The target was a phytanoyl-CoA dioxygenase family protein from a Poribacteria bacterium. Its site combined a helical face, rich in aromatic and other nonpolar side chains, with neighboring strands and loops that presented several leucines.

Target sequence: MGWIDLRTNPHHQDFPGGWHRDIGNRDPKLEEEMEELKRPMNNLRWYLALVDDDCLQIIPDSQLRNRTERERECLVNSPHDDLPGQKVIALKAGQVVFWCGKTIHRGKMRMDIERLTLAASWRKWEKDEALEEKVDSRFEWRLDESIRDFLPPAMHVYYDRWRTLQKN

The starting design was a 74-residue minibinder: MEKEIVIEDGGIRIEIRIVKDKETDLLVITIIISSPDGITITIVIILKPDDDDDDDYRTYTSLVVTEVTRKKKR

Co-folded model of the target and the binder:
């Protein structure tokens, strides 16, 4: 599993969310866009709604093709506009959606509507990530022995073994 | 805060429990997935809030522990 985060409603203003793909260049040329779409996907996105959540919108199947001219114009110049073929992914509490981050999508959130959604991506292992874990101070809290007390007793053996291996 | 969600469909049961620890501000999420075959997947996610508050909403780092067990009918 790559990363896990908790998505909540914004505190200061509605978050209109712009249509985009999770690729590095927000306005690629057609050939560059196709190259990014053809790269092997190394993550899978999923949301688990802890309360009802209808903030995710997608353009189905858009990860398989270049943006249309209408889509490109929108994503570049008016990213909050509606697009033809958009679908709201309405999740009831406890429902999960899996989706590809290269799909054209947006998260549209209102300040006054509660959102509690686990957001995660599954990723293939990469060499640099293994090294990063050993030196990243943001994750050192996991080695504190008191963390063990938050795990069920049945899992203590796994945590204790993992913790011992980190010292080597 | 504490919240529990249970989903049952097709003999598969998913139980989700969410507890926030007030002293540490850690959020602990337990997911238990049970199948009629006797296979149980238990996932515990411990989330630590990032101290950076530049975003309009919180970000987290996590520890994830997964256990897969198989129960015999004896």
């Amino acid at each position: 599993m790559g990363w896990i985060d908790l998505r909540t409603n914004p505190h200061h203003q509605d978050f209109p969310g712009g249509w985009h793909r999770d690729i590095g260049n927000r306005d690629p040329k057609l050939e560059e866009e196709m190259e990014e779409l053809k790269r092997p996907m190394n993550n899978l996105r999923w949301y688990l709604a802890l309360v009802d959540d209808d903030c995710l919108q997608i353009i189905p199947d858009s990860q398989l093709r270049n943006r249309t001219e209408r889509e490109r114009e929108c994503l570049v110049n008016s990213p909050h506009d509606d697009l033809p073929g958009q679908k709201v992914i309405a999740l009831k509490a406890g429902q999960v959606v899996f989706w590809c981050g290269k799909t054209i999508h947006r998260g549209k959130m209102r300040m006054d509507i509660e959102r509690l959604t686990l957001a995660a991506s599954w990723r293939k292992w990469e060499k640099d990530e293994a090294l990063e874990e050993k030196v990243d101070s943001r994750f050192e809290w996991r080695l504190d022995e008191s963390i063990r007390d938050f795990l069920p007793p049945a899992m203590h053996v796994y945590y204790d073994r993992w913790r011992t291996l980190q010292k080597n | 805060m504490e919240k529990e969600i249970v989903i049952e469909d097709g003999g598969i049961r998913i139980e989700i429990r969410i507890v926030k620890d007030k002293e540490t501000d850690l959020l602990v999420i337990t997911i238990i997935i049970s199948s009629p075959d006797g296979i149980t997947i238990t996932i515990v996610i411990i989330l630590k809030p990032d101290d950076d508050d530049d975003d309009d909403y919180r970000t987290y780092t996590s520890l994830v522990v997964t256990e897969v067990t198989r129960k015999k009918k004896r």

The binder met the site with five strands. Its Leu26, Val28, Val44, Ile46, Leu63 and Val65 lay against the helices, while Ile5, Ile16, Ile18 and Ile29 reached the leucines. Every structure here was computed, and every verdict on binding came from a prediction of the interface rather than a measurement. Each mutant was made from, and compared with, the best design so far, called the baseline.

## Mutant 1: positions 26 and 48

The binder received valine in place of Leu26 and tryptophan in place of Lys48. Both original residues rested on the target's Trp141, and Leu26 also reached its Phe150. When these changes went in, predicted affinity for the target fell. No reliable binding arrangement emerged. Valine may have been too short or tryptophan too bulky, but the two were not tested apart.

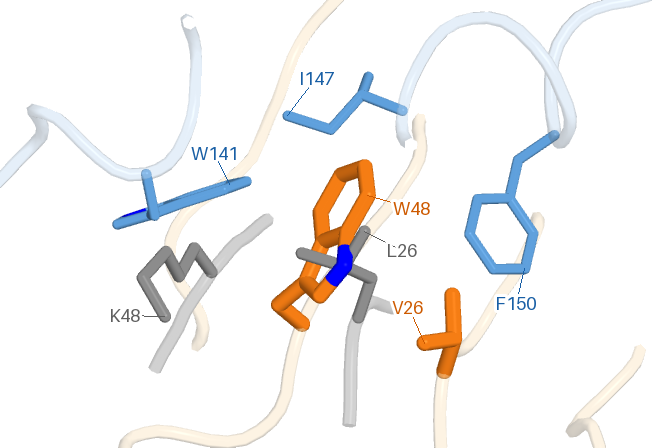
Valine in place of Leu26 and tryptophan in place of Lys48, with old side chains gray, new ones orange, and target Trp141, Ile147 and Phe150 blue. The close-ups each come from a single predicted structure, whose polar contacts are dashed; only those that persist from model to model count as bonds in the text.

## Mutant 2: positions 58, 62 and 67

This mutant had phenylalanine in place of Arg58, lysine in place of Ser62 and asparagine in place of Glu67. Arg58 and Ser62 only grazed the target, whereas Glu67 lay against its Tyr158 and hydrogen-bonded to it. The thing to know about this combination is that it weakened the modelled interaction. The binder's placement was uncertain, although lysine may have been unwelcome near the target's positively charged Arg142.

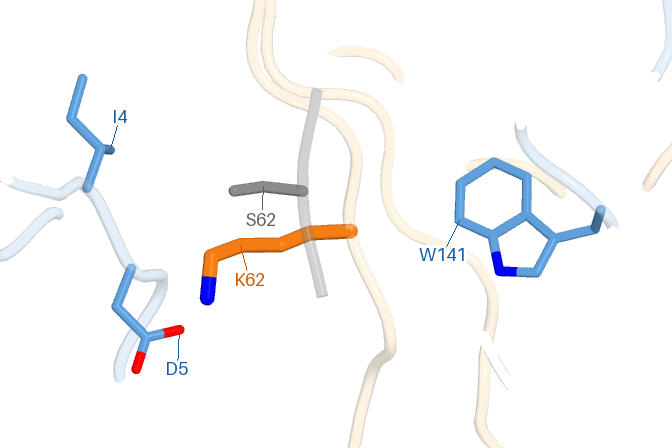
Lysine in place of Ser62, with target Ile4, Asp5 and Trp141.

## Mutant 3: positions 60 and 67

Next came valine in place of Tyr60, which leaned on the target's Leu6, and tryptophan in place of Glu67, the partner of its Tyr158. A note on this pair: it lowered predicted affinity. The new contacts could not be established, and losing one ring or having to accommodate another could each have been responsible.

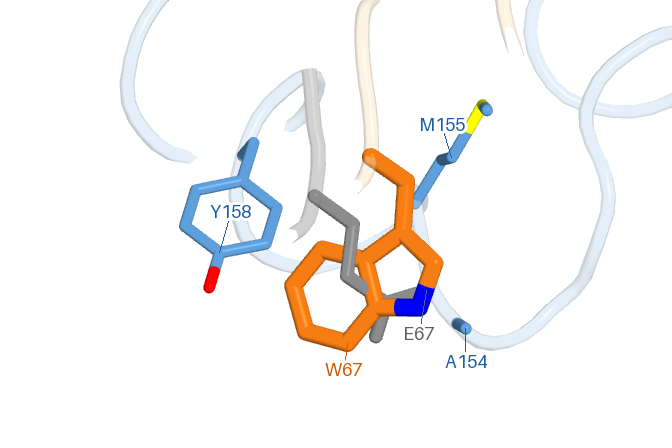
Tryptophan in place of Glu67, with target Ala154, Met155 and Tyr158.

## Mutant 4: position 65

The only change was tryptophan in place of Val65, a fifth-strand residue nestled among the target's Leu151, Met155 and Tyr158. With tryptophan in the binder, computed affinity dropped. The complex could not be modelled with confidence. The likely reason was size, since a hollow suited to valine might not hold a double ring, however hydrophobic.

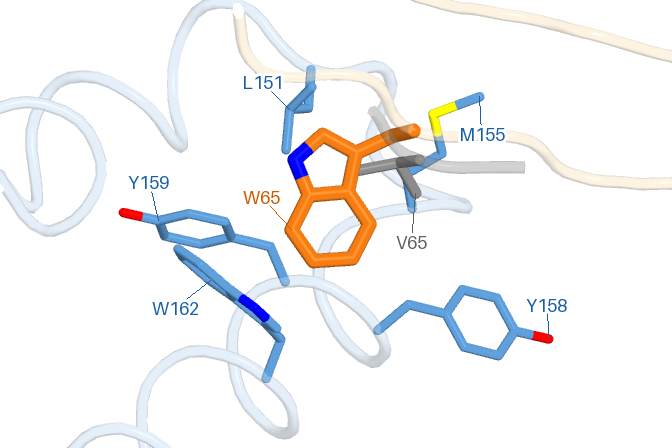
Tryptophan in place of Val65, with target Leu151, Met155, Tyr158, Tyr159 and Trp162.

## Mutant 5: positions 16, 45 and 65

This mutant combined valine in place of Ile16, leucine in place of Ile45 and isoleucine in place of Val65. On the target, the originals touched Leu48, Ile4 and the hollow beside Met155, respectively. The point about this set is that it left the predicted interaction about the same, and it was not kept.

Val16 shifted to target Leu50, Leu45 stayed on target Ile4, and Ile65 added target Tyr159. Other contacts formed elsewhere, but the binder's Ile18 lost target Leu50. These positions apparently tolerated modest exchanges among branched nonpolar residues.

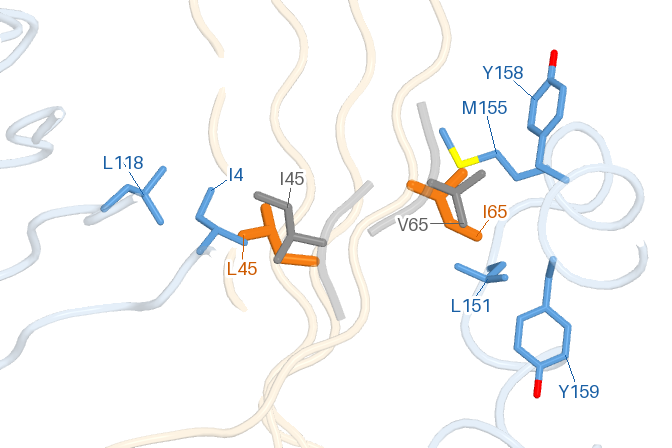
Isoleucine in place of Val65 and leucine in place of Ile45, with target Ile4, Leu118, Leu151, Met155, Tyr158 and Tyr159.

## Mutant 6: position 47

The fourth strand received phenylalanine in place of Leu47, which only brushed the target's Ile4 and Leu118. Of note, this change left expected affinity roughly as it was, and the starting design remained the baseline. The ring settled against the target's Asp5, Leu6 and Leu118, yet the extra contact brought no evident benefit.

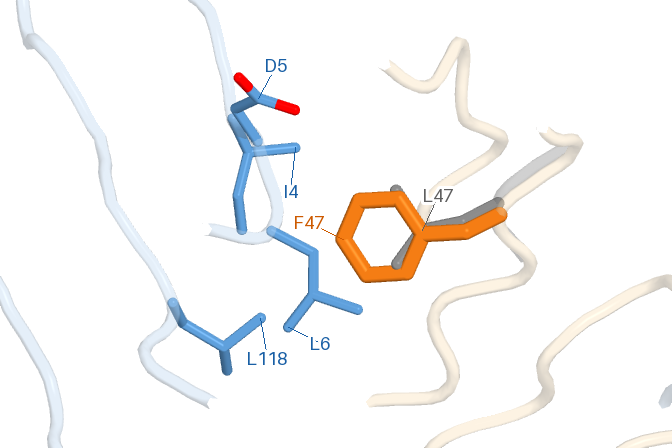
Phenylalanine in place of Leu47, with target Ile4, Asp5, Leu6 and Leu118.

## Mutant 7: positions 45 and 63

Here valine stood in place of Ile45 and aspartate in place of Leu63. Ile45 had touched the target's Ile4, and Leu63 its Trp141, Arg142 and Tyr159. When both changes were made, predicted affinity declined, and no dependable structure resulted. Aspartate was the likelier cause, because burying a charge among aromatic rings strips it of water, though valine could have contributed.

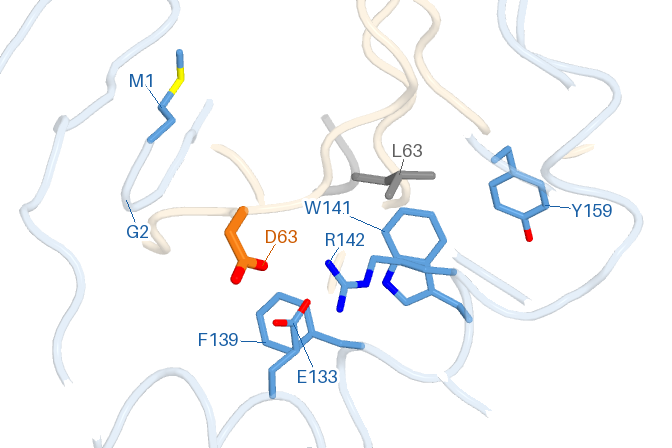
Aspartate in place of Leu63, with the mutant overlaid on the earlier design's pose beside target Phe139, Trp141, Arg142 and Tyr159.

## Mutant 8: positions 62 and 66

The fifth strand took alanine in place of Ser62 and isoleucine in place of Thr66. Ser62 had skimmed the target's Ile4, Phe139, Trp141 and Arg142, and Thr66 its Met155. The thing to know about this pair is that it strengthened the modelled interaction, giving a new baseline.

Both new residues made the same faint contacts, which therefore did not explain the gain. Removing hydroxyl groups near a nonpolar surface may have helped.

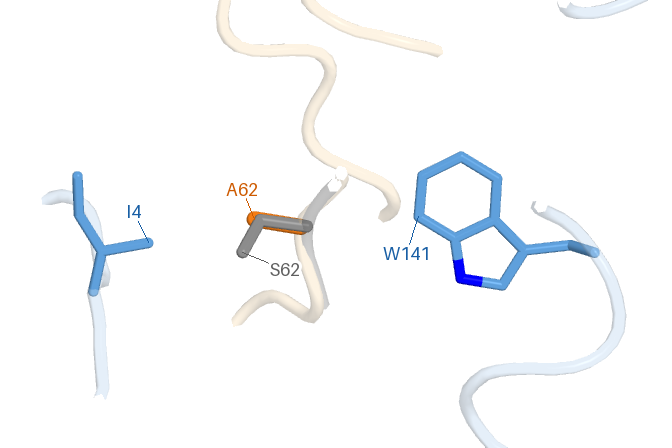
Alanine in place of Ser62, with target Ile4 and Trp141.

## Mutant 9: position 57

A binder loop received valine in place of Tyr57, whose ring rested on the target's Phe15. A note on this change: it reduced predicted affinity. Valine met the target's Pro10 instead, suggesting that a short side chain could not replace the reach and broad face of the ring.

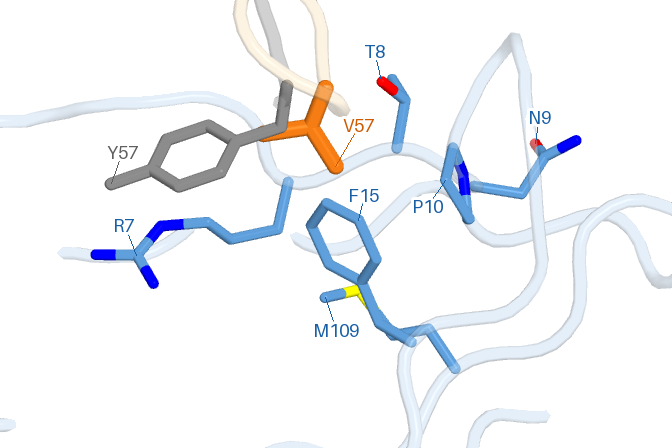
Valine in place of Tyr57, with target Arg7, Pro10, Phe15 and Met109.

## Mutant 10: position 3

This mutant carried phenylalanine in place of Lys3, a first-strand residue that formed a salt bridge with the target's Glu114 and lay along its Leu116. When phenylalanine went in, computed affinity fell sharply, and the binder could not be placed reliably. Lysine offered both a hydrocarbon stem and a charged tip. The ring could imitate only the stem, so the missing charge probably mattered.

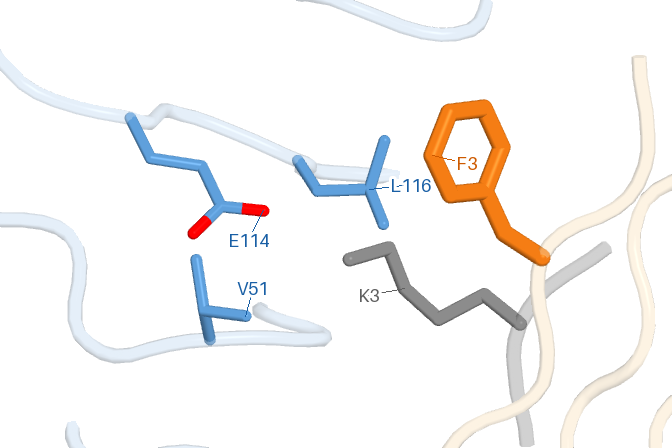
Phenylalanine in place of Lys3, with target Val51, Glu114 and Leu116.

## Mutant 11: position 47

Phenylalanine in place of Leu47 was tried again, now alongside Ala62 and Ile66. In this baseline the leucine touched the target's Leu6. The point about the change this time is that it strengthened the predicted interaction, and it was carried forward.

The ring spanned the target's Ile4, Asp5, Leu6 and Leu118, and the binder's Ile18 gained target Leu116. Fuller packing plausibly helped, but comparison with mutant 6 suggested that the benefit depended on the rest of the binder.

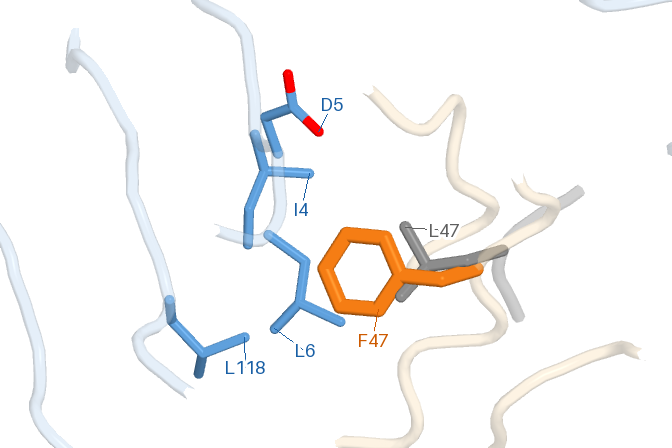
Phenylalanine in place of Leu47, beside target Ile4, Asp5, Leu6 and Leu118.

## Mutant 12: positions 28, 64 and 66

The changes were tyrosine in place of Val28, leucine in place of Val64 and glutamate in place of Ile66. Val28 sat against the target's Phe150, while Val64 and Ile66 grazed its Ile4 and Met155, respectively. Of note, this set greatly weakened predicted affinity. No trustworthy arrangement was found. Crowding by tyrosine and a new charge beside methionine were both plausible causes, but no change was isolated.

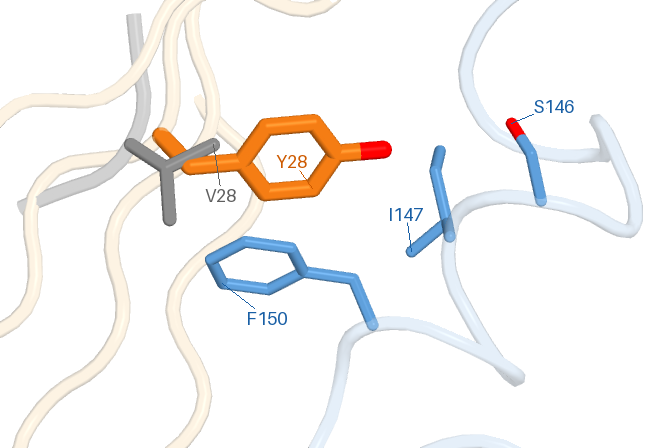
Tyrosine in place of Val28, with target Ser146, Ile147 and Phe150.

## Mutant 13: positions 27 and 31

The third strand took isoleucine in place of Leu27 and phenylalanine in place of Ile31. Leu27 had scarcely reached the target's Leu6 and Leu116, and Ile31 its Leu118. When the pair went into the binder, predicted affinity rose, and both joined the baseline.

Ile27 pressed against target Leu6, and Phe31 against target Leu48 and Leu118. The binder's Arg58 gained a hydrogen bond to target His11, while Ile45 lost contact with target Leu118. Either new side chain, or both, may have filled loose space over the leucines.

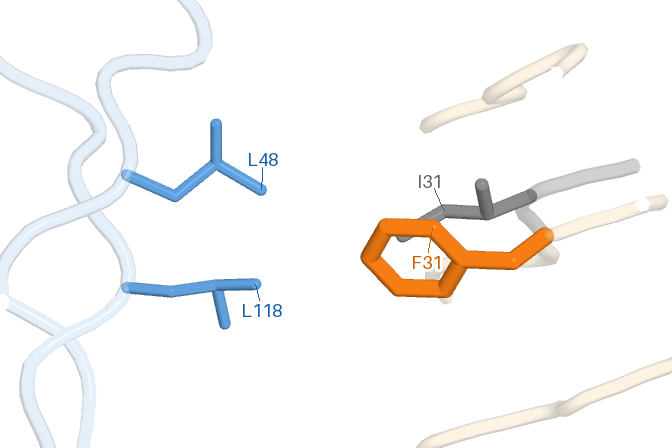
Phenylalanine in place of Ile31, with target Leu48 and Leu118.

## Mutant 14: positions 5, 18 and 67

This mutant had leucine in place of Ile5, valine in place of Ile18 and leucine in place of Glu67. Both isoleucines touched the target's Leu50, and Glu67 still hydrogen-bonded to its Tyr158. The thing to know about these changes is that together they strengthened the computed interaction, so all were kept.

Leu5 covered target Leu50 and Ala93, Val18 met target Leu116, and Leu67 lay across target Ala154, Met155 and Tyr158. The binder's Asp50 lost a salt bridge to target Arg138, and Val65 lost target Tyr158. Broader nonpolar contact may have outweighed these losses and the missing hydrogen bond.

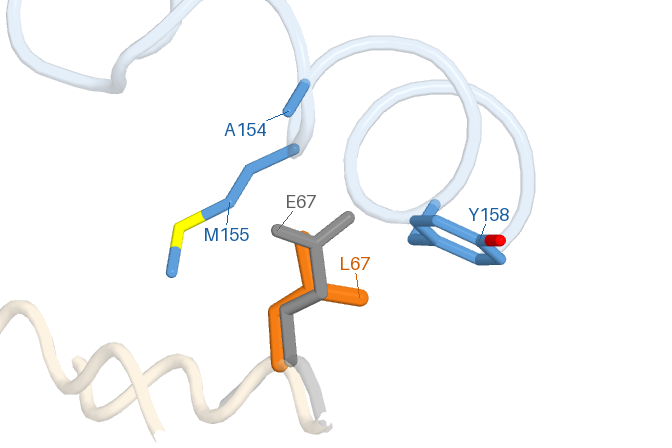
Leucine in place of Glu67, with target Ala154, Met155 and Tyr158.

## Mutant 15: position 55

The change was proline in place of Asp55, a loop residue in faint contact with the target's His12. A note on proline here: it left predicted affinity about level and was not adopted. Its ring made fuller contact with that histidine, but this peripheral spot seemed to contribute little.

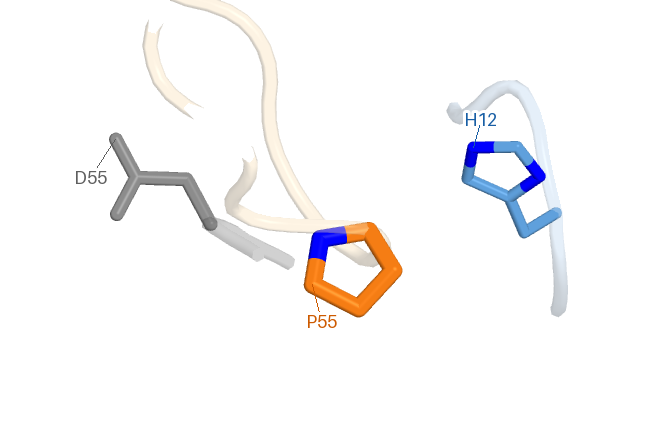
Proline in place of Asp55 beside target His12, with the old binder overlaid on the new pose.

## Mutant 16: positions 57 and 62

The binder received glutamine in place of Tyr57 and arginine in place of Ala62. Tyr57 by then lay among the target's Arg7, Pro10, Phe15 and Met109, while Ala62 lightly touched its Ile4 and helical face. With these changes in, expected affinity fell.

Gln57 retained only target Met109. Arg62 leaned on target Ile4 and hydrogen-bonded to its backbone, and the binder's Thr61 gained packing against target Trp141. However, the binder's Ile46 and Phe47 lost some contact, and its Tyr60 lost a backbone hydrogen bond to target Asp5. As in mutant 9, removing the tyrosine ring probably hurt, and arginine may also have displaced its neighbors.

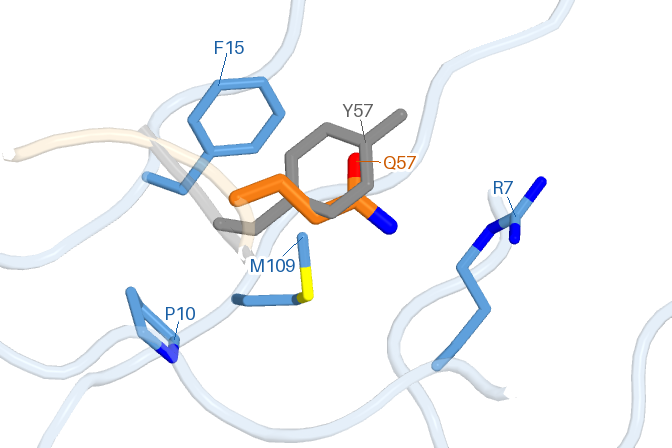
Glutamine in place of Tyr57, with target Arg7, Pro10, Phe15 and Met109.

## Mutant 17: positions 1 and 55

Leucine in place of Met1 accompanied proline in place of Asp55. Met1 had no lasting contact with the target, and Asp55 just reached its His12. The point about this pair is that it left the modelled interaction essentially alone, so the baseline stood. Leu1 found no stable partner, Pro55 brushed target His12 and Gln13, and the binder's Asp50 regained its salt bridge to target Arg138. That bridge apparently carried little weight.

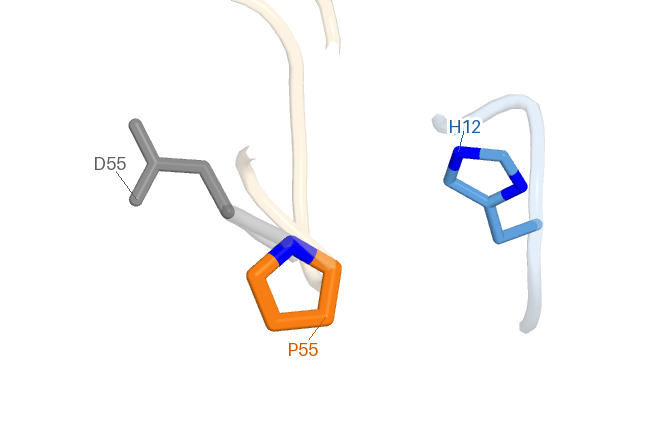
Proline in place of Asp55, with target His12.

## The resulting design and its lessons

The best design overall was mutant 14: MEKELVIEDGGIRIEIRVVKDKETDLIVITFIISSPDGITITIVIIFKPDDDDDDDYRTYTALVVILVTRKKKR

It differed from the start by Leu5, Val18, Ile27, Phe31, Phe47, Ala62, Ile66 and Leu67. Its predicted binding was far better, and its interface was modelled with confidence.

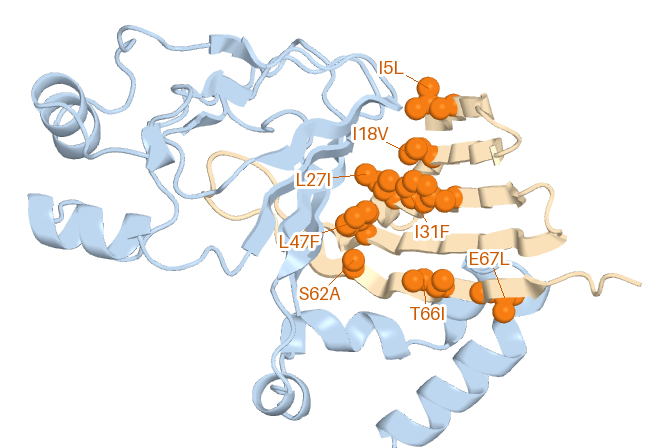
The whole final complex, with the target pale blue, the binder pale orange and side chains that differ from the start as orange spheres.

Against the target's helices, the predictions favored medium-sized nonpolar side chains. The binder's Leu26 and Val28 covered target Phe150, Ile46 and Leu63 met target Trp141, and Val44, Val65 and Leu67 surrounded target Met155. Over the target's strands and nearby leucines, they favored rings at binder positions 31 and 47, with branched residues at 5, 18 and 27. Of the retained changes, only Phe47 was tested alone, and it helped only once Ala62 and Ile66 were present.

At the edges, the predictions favored lysine at binder position 3, opposite target Glu114, and tyrosine at 57, against target Phe15, while the changes at 1 and 55 made little difference. They argued against giving up that lysine or tyrosine, and against tryptophan at 65. Less certainly, because these changes came in groups, they disfavored a bulky ring at 28, a long positive side chain at 62, and a negative charge at 63 or 66.